Side-chain changes in a nanobody modelled against a Sel1 repeat protein

The target was a Sel1 repeat family protein from Parvularcula, possibly a single domain of it.

Target sequence: MSIETRIEEILSAERVPSADEMYRMGIEASTGVEGGGVDLVAAHKWFNLAALQGNEEAMFYRRQITEEMDSRQVAAAQRDAREWLRKHRPAVTPAA

Starting nanobody, numbered sequentially: EVQLVESGGGLVQAGGSLRLSCVASGIDSPSLIMAWYRQPPGNERDWVATILADMANYADSVKGRFTVSRDNAKNTLYLQMNSLEPEDTATYYCWDNKYKIWGQGTLVTVSS

Computed backbone of the complex, before any changes:
Amino acid sequence: MSIETRIEEILSAERVPSADEMYRMGIEASTGVEGGGVDLVAAHKWFNLAALQGNEEAMFYRRQITEEMDSRQVAAAQRDAREWLRKHRPAVTPAA
Amino acid sequence: EVQLVESGGGLVQAGGSLRLSCVASGIDSPSLIMAWYRQPPGNERDWVATILADMANYADSVKGRFTVSRDNAKNTLYLQMNSLEPEDTATYYCWDNKYKIWGQGTLVTVSS
């Protein structure tokens, strides 16, 4: 990994996407971008993270896409979301 | 057995419009994710647009000119193509992500 690539990763990690941005990331992953195809694991992850921040549309689409995923895909998406939270939000916030 | 049948292709002059249809049969309920692809003559199949329920995402080359929609009562996916250019000439294919199937394609030819 080059120094430039590492710097870009660090700068990206310093800015946490908003719930709306996470929702849009989920939409892009579930509809494909530039011929990349549908990635439901990534979509589920972003919808889950957006839903945790109160995005109700993300909660709806997470449920909908789950019906077209197998159990390994769902487990991977949940693992990826937990890892993302550990990296960016290491402590559980008490319920408000 | 699930099948997709595209229709509505044809010859049109540049600047013109066409609406493609993709009728799904043999399904229990509408698929959440469907897409349009196109294959220009002698080239690879390129992504055009994908719809997630009623929300669509588009390739940059067609944004603002093409619109995807669906009518779940008719099990039909639509592609409205406006301001057509010769570069839009291709066989257009419908894709159903749930069943992982393609339609047979419908040819669109845009003449200058």
């Amino acid at each position: 990994m080059s120094i430039e690539t590492r710097i870009e990763e660090i700068l990206s990690a310093e800015r946490v996407p908003s719930a709306d941005e996470m929702y849009r990331m989920g939409i892009e992953a579930s509809t494909g971008v530039e011929g990349g195809g549908v990635d439901l694991v990534a979509a589920h992850k972003w919808f889950n993270l957006a839903a945790l921040q109160g995005n109700e549309e993300a909660m709806f689409y997470r449920r909908q896409i789950t019906e077209e995923m197998d159990s390994r895909q769902v487990a991977a998406a949940q693992r990826d979301a937990r890892e993302w939270l550990r990296k960016h939000r290491p402590a559980v916030t008490p319920a408000a | 057995e699930v099948q997709l049948v595209e229709s509505g292709g044809g010859l049109v002059q540049a600047g013109g419009s066409l609406r493609l249809s993709c009728v799904a049969s043999g399904i229990d309920s509408p698929s959440l994710i469907m897409a349009w692809y196109r294959q220009p003559p002698g080239n690879e199949r390129d992504w055009v647009a994908t719809i997630l329920a009623d929300m669509a995402n588009y390739a940059d080359s067609v944004k603002g000119r093409f619109t995807v929609s669906r009518d779940n009562a008719k099990n039909t996916l639509y592609l409205q193509m406006n301001s057509l250019e010769p570069e839009d000439t291709a066989t257009y294919y419908c894709w159903d992500n749930k069943y992982k199937i393609w339609g047979q394609g419908t040819l669109v030819t845009v003449s200058s």

All structures and outcomes here are computational, with a prediction rather than an assay deciding each comparison.

The first mutant, T50L+L52F, altered CDR2, where Thr50 hydrogen-bonded to the backbone of target Thr31 and Leu52 lay against target Tyr61. It was predicted to bind far less tightly than the starting design. No reliable binding pose emerged. Leucine lacks threonine's hydroxyl, and phenylalanine may have crowded the tyrosine.

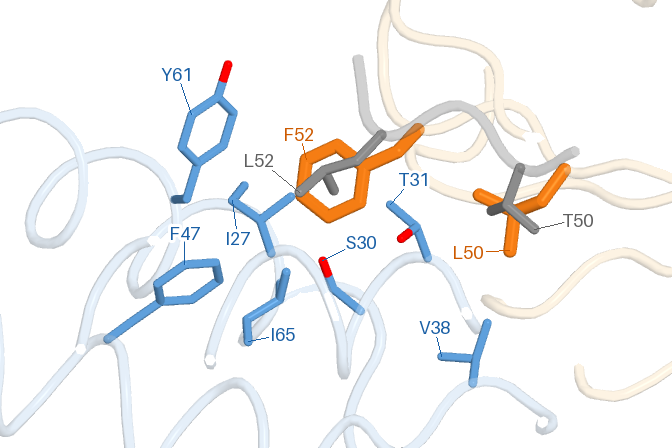
T50L+L52F near target Thr31 and Tyr61, with old side chains gray, new ones orange and target residues blue. Here and below, any dashes link polar atoms that lie close in one sampled model; the description keeps to bonds found in a majority of the models.

In CDR1, L32I+I33T replaced a leucine touching target Gln64, Ile65 and Glu68 and an isoleucine touching target Val38. Following these changes, the binder was expected to bind much more weakly. It could not be placed with confidence, perhaps because the smaller, polar threonine covered the valine poorly.

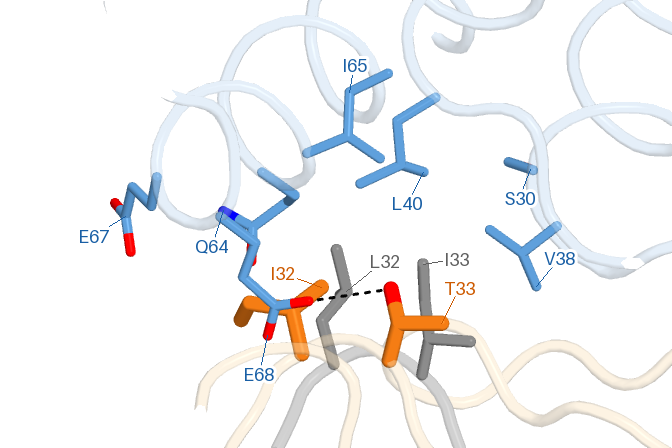
L32I+I33T with target Val38, Gln64, Ile65 and Glu68.

I33W+N97S changed two binder residues that met target Val38, one from CDR1 and one from CDR3. The model expected greatly diminished binding. The pose was uncertain, although a tryptophan could plausibly have overfilled the space beside the valine.

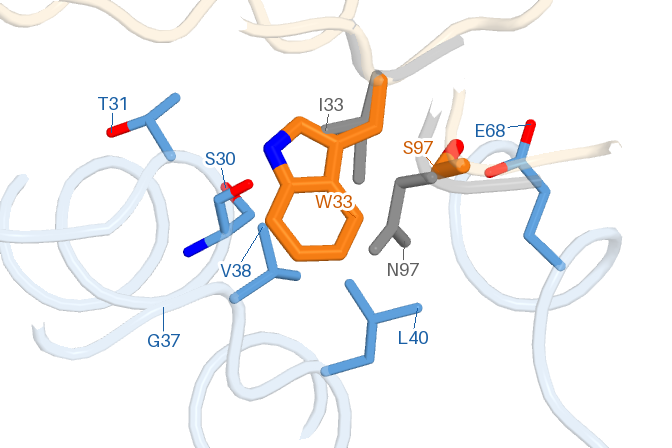
I33W+N97S laid onto the earlier design's pose, near target Val38 and Leu40.

L52R+M55I replaced two CDR2 residues resting on target Tyr61, of which Met55 also reached target Ile27. Predicted binding was far weaker than for the starting design. No dependable complex resulted, possibly because arginine brought a charge into a largely nonpolar patch.

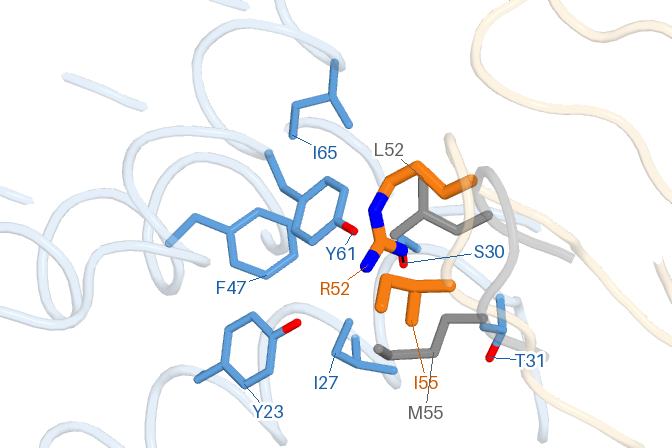
L52R+M55I with target Ile27 and Tyr61.

I33M+L52F altered the binder's contacts with target Val38 and Tyr61, respectively. With these changes, the nanobody was expected to bind much less tightly. It found no convincing pose. Both new side chains were hydrophobic, suggesting that shape also mattered at one or both sites.

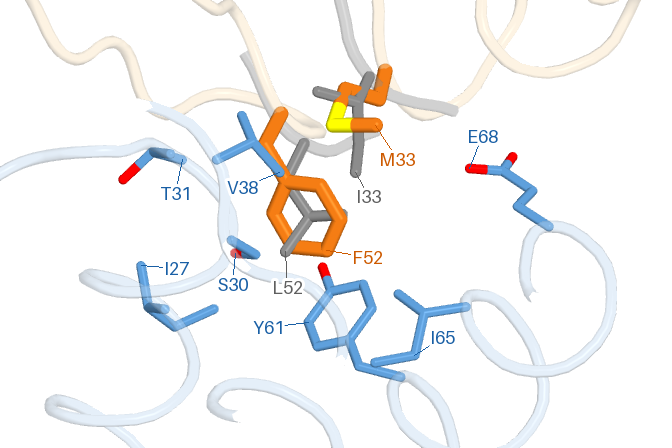
I33M+L52F with target Val38 and Tyr61.

L32H+A53V+M55Y changed the CDR1 leucine beside target Gln64, Ile65 and Glu68, a CDR2 alanine that only grazed target Tyr61, and the methionine on target Ile27 and Tyr61. The model expected improved binding, and this became the best design so far. His32 gave up target Ile65 but kept a backbone hydrogen bond to Glu68 and added a bond to Glu67. Val53 reached target Phe60, Tyr61 and Gln64, Tyr55 lay on target Ile27, and binder Asp54 gained a hydrogen bond to target Tyr61. Histidine probably suited the acidic surface while valine filled space beside the aromatic rings, but no change was tested alone.

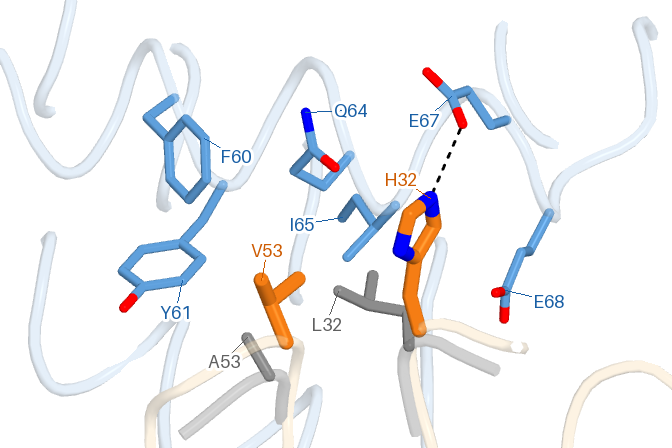
L32H and A53V with target Phe60, Tyr61, Gln64, Glu67 and Glu68.

V53A+Y55A+N97T shortened the valine on target Phe60, Tyr61 and Gln64 and the tyrosine on target Ile27, and replaced the asparagine on target Val38. This mutant was predicted to bind far less tightly than the best design so far. Ala55 still touched target Ile27 and met Tyr61, but Ala53 only brushed the aromatic pair and Thr97 made no lasting contact. Binder Ser31 gained a hydrogen bond to target Glu68, while binder Asn57 lost one to target Thr31. Reduced packing was the likely cost.

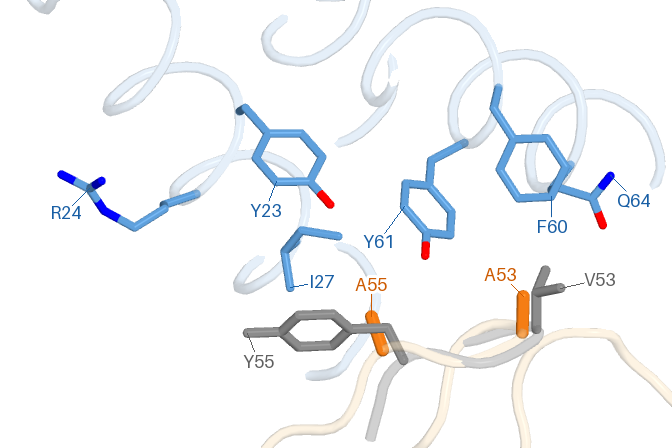
V53A and Y55A with target Ile27, Phe60, Tyr61 and Gln64.

H32L+T50Y replaced the histidine bonded to target Glu67 and the threonine bonded to the backbone of target Thr31. Much weaker binding was expected to follow. The model gave no trustworthy pose. Since the starting design had accommodated Leu32, the bulky Tyr50 was the likelier disruption.

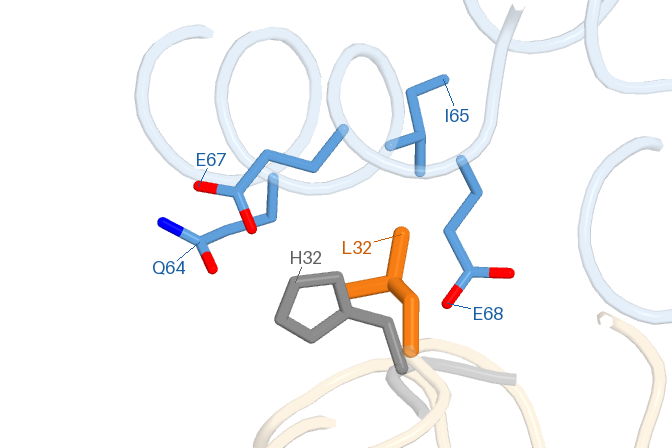
H32L with target Gln64, Glu67 and Glu68.

S31Y+Y55L+N57G changed a CDR1 serine lightly touching target Glu68, the tyrosine on target Ile27, and a CDR2 asparagine hydrogen-bonded to target Thr31. The model expected sharply diminished binding. Placement was unreliable, leaving the cause open, though added bulk at binder position 31 or a glycine-loosened CDR2 could have contributed.

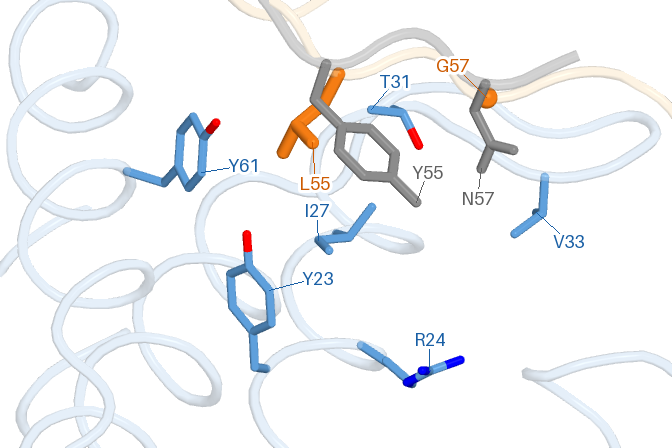
Y55L and N57G with target Ile27, Thr31 and Tyr61.

A56P+Y99R altered a CDR2 and a CDR3 residue, neither in steady contact with the target. The mutant was predicted to bind more tightly and became the best design so far. Neither new residue made a steady contact either. Elsewhere, binder His32 packed against target Glu67, binder Leu52 reached target Thr31, and framework Trp47 exchanged target Val33 for Gly36. Proline may have stiffened CDR2, and arginine may have complemented the acidic target from a distance, but the contacts did not settle this.

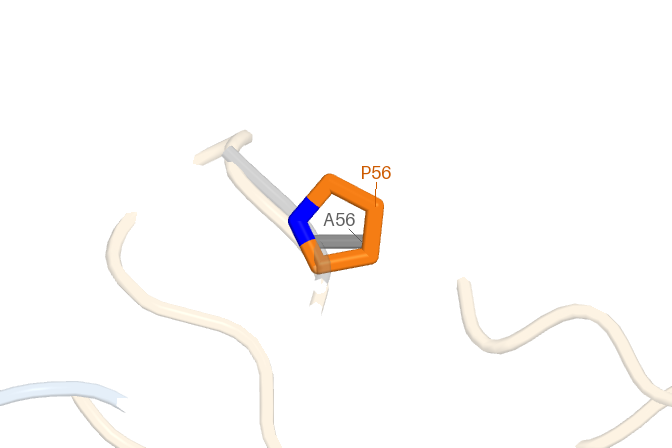
A56P, with no target residue close enough to be drawn.

S31N+H32D+N97M replaced the serine now bonded to target Glu68, the histidine bonded to target Gln64 and Glu67, and an asparagine now only skimming target Val38, Leu40 and Glu68. Following these changes, predicted binding was far weaker. No credible pose remained. An aspartate facing two target glutamates would probably be repelled.

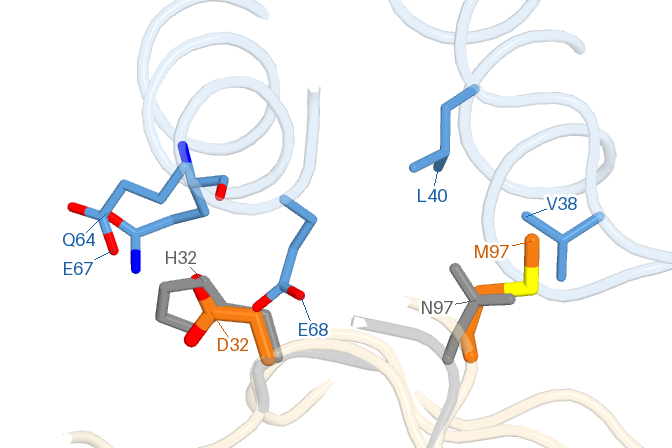
H32D and N97M with target Val38, Leu40, Gln64, Glu67 and Glu68.

I33L+D54S changed the isoleucine that packed on target Val38 and bonded through its backbone to target Glu68, along with a CDR2 aspartate then lacking steady contact. The model expected binding to be greatly diminished. Leu33 lay against target Leu40 and Glu68 instead of Val38, Ser54 made no lasting contact, and binder Lys98 gained a backbone hydrogen bond to target Glu68. Leucine's different branching may have cost the fit against the valine, although D54S could also have contributed.

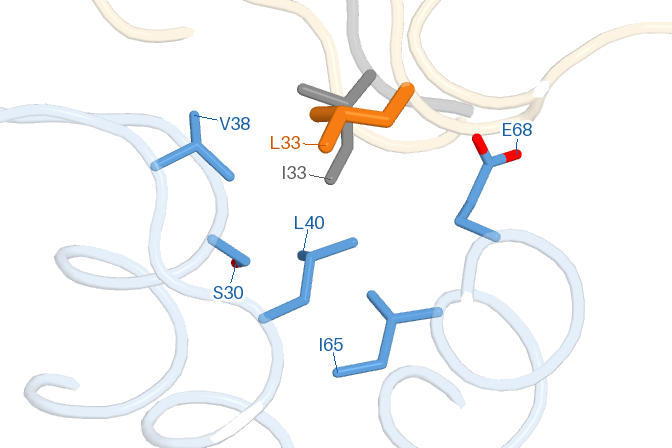
I33L with target Val38, Leu40 and Glu68.

I33P+D54Y+N57P altered the same two residues and the asparagine bonded to target Thr31 and the backbone of target Gly32. This mutant was predicted to bind far less tightly than the best design so far. Its pose was unresolved. Prolines restrict the backbone and lack an amide hydrogen, so they may have distorted CDR1 and CDR2.

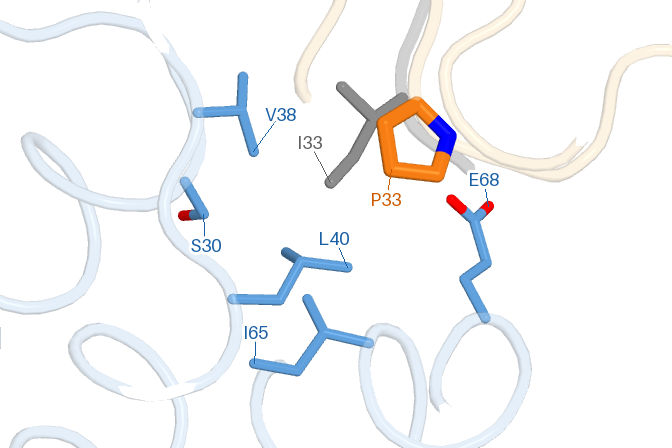
I33P laid onto the earlier design's pose, near target Val38 and Glu68.

P30M+N57A replaced a CDR1 proline with no steady target contact and the asparagine bonded to target Thr31 and Gly32. With these changes, the binder was expected to bind more tightly, making it the best design so far. Ala57 still touched target Thr31 without either hydrogen bond, and Met30 made no steady contact. Binder Trp47 returned to target Val33 and left Gly35 and Gly36, while binder His32 packed less against target Glu67. The asparagine's bonds were apparently dispensable, but the contacts did not explain the gain.

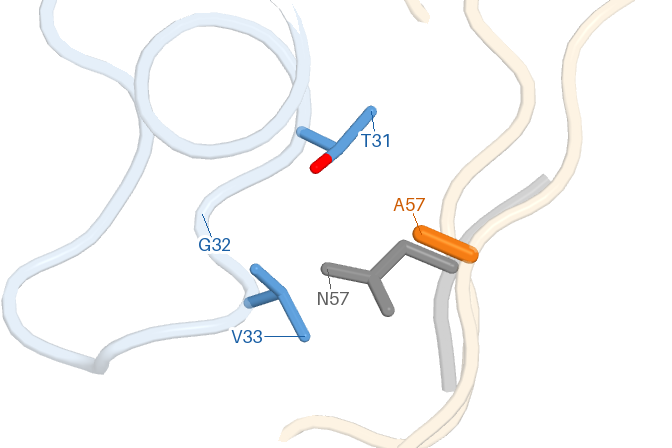
N57A with target Thr31, Gly32 and Val33.

L52I+Y58F+N97G changed the leucine on target Tyr61, a CDR2 tyrosine grazing target Val33, and the asparagine on target Val38. The model expected much diminished binding. It could not position the mutant reliably. Branching nearer the backbone at binder position 52, or a more flexible CDR3, may have spoiled the fit.

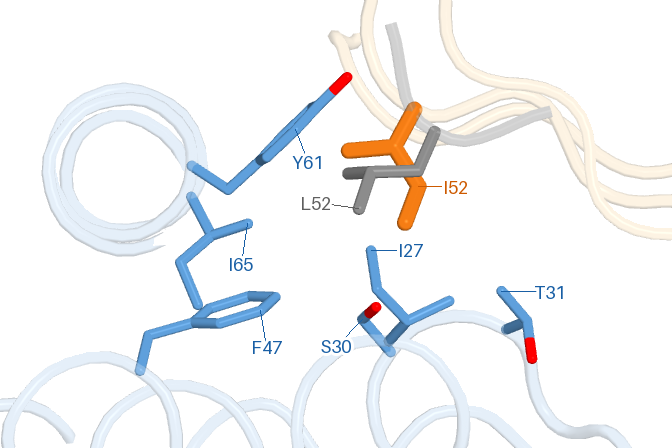
L52I with target Ile27, Thr31 and Tyr61.

I33L+D54R replaced the isoleucine now touching target Ser30 and Val38 and the aspartate again hydrogen-bonded to target Tyr61. Predicted binding was far weaker than for the best design so far. No secure pose was found. Leucine may again have fitted poorly, and arginine could not readily accept a hydrogen bond as aspartate can.

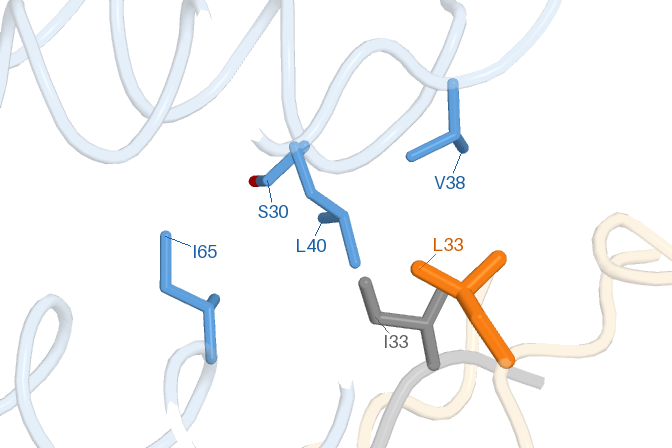
I33L with target Ser30, Val38 and Leu40.

The best design overall carried P30M+L32H+A53V+M55Y+A56P+N57A+Y99R. It had a confidently modelled interface and was predicted to bind far more tightly than the starting nanobody.

Final sequence: EVQLVESGGGLVQAGGSLRLSCVASGIDSMSHIMAWYRQPPGNERDWVATILVDYPAYADSVKGRFTVSRDNAKNTLYLQMNSLEPEDTATYYCWDNKRKIWGQGTLVTVSS

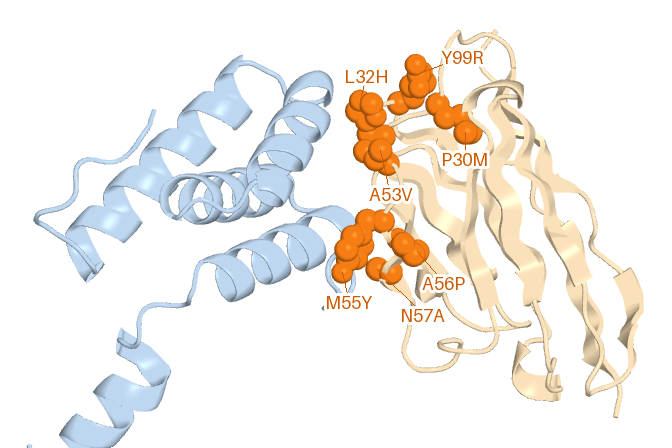
The final complex, with the target pale blue, the binder pale orange and side chains that differ from the start as orange spheres.

The predictions favored nonpolar CDR2 packing on the target's helices, with binder Leu52, Val53 and Tyr55 covering target Ile27, Phe60 and Tyr61, and binder Asp54 hydrogen-bonding to that tyrosine. Target Thr31 was best served by small binder side chains, Thr50 bonding to its backbone and Ala57 resting against it. Target Gln64, Glu67 and Glu68 suited polar or basic partners, supplied by binder Ser31, His32 and Lys98. On the target's loop, binder Ile33 and Asn97 held Val38, and binder Trp47 met Val33.

The predictions argued against an acidic residue at binder position 32, bulk at position 50, and trimming positions 53 and 55 together. Every mutant replacing binder Ile33, Leu52 or Asn97, even conservatively, was predicted to bind far more weakly, as were those altering Ser31, Thr50 or Asp54. Because changes always came in combination, these preferences remain inferences about the individual positions.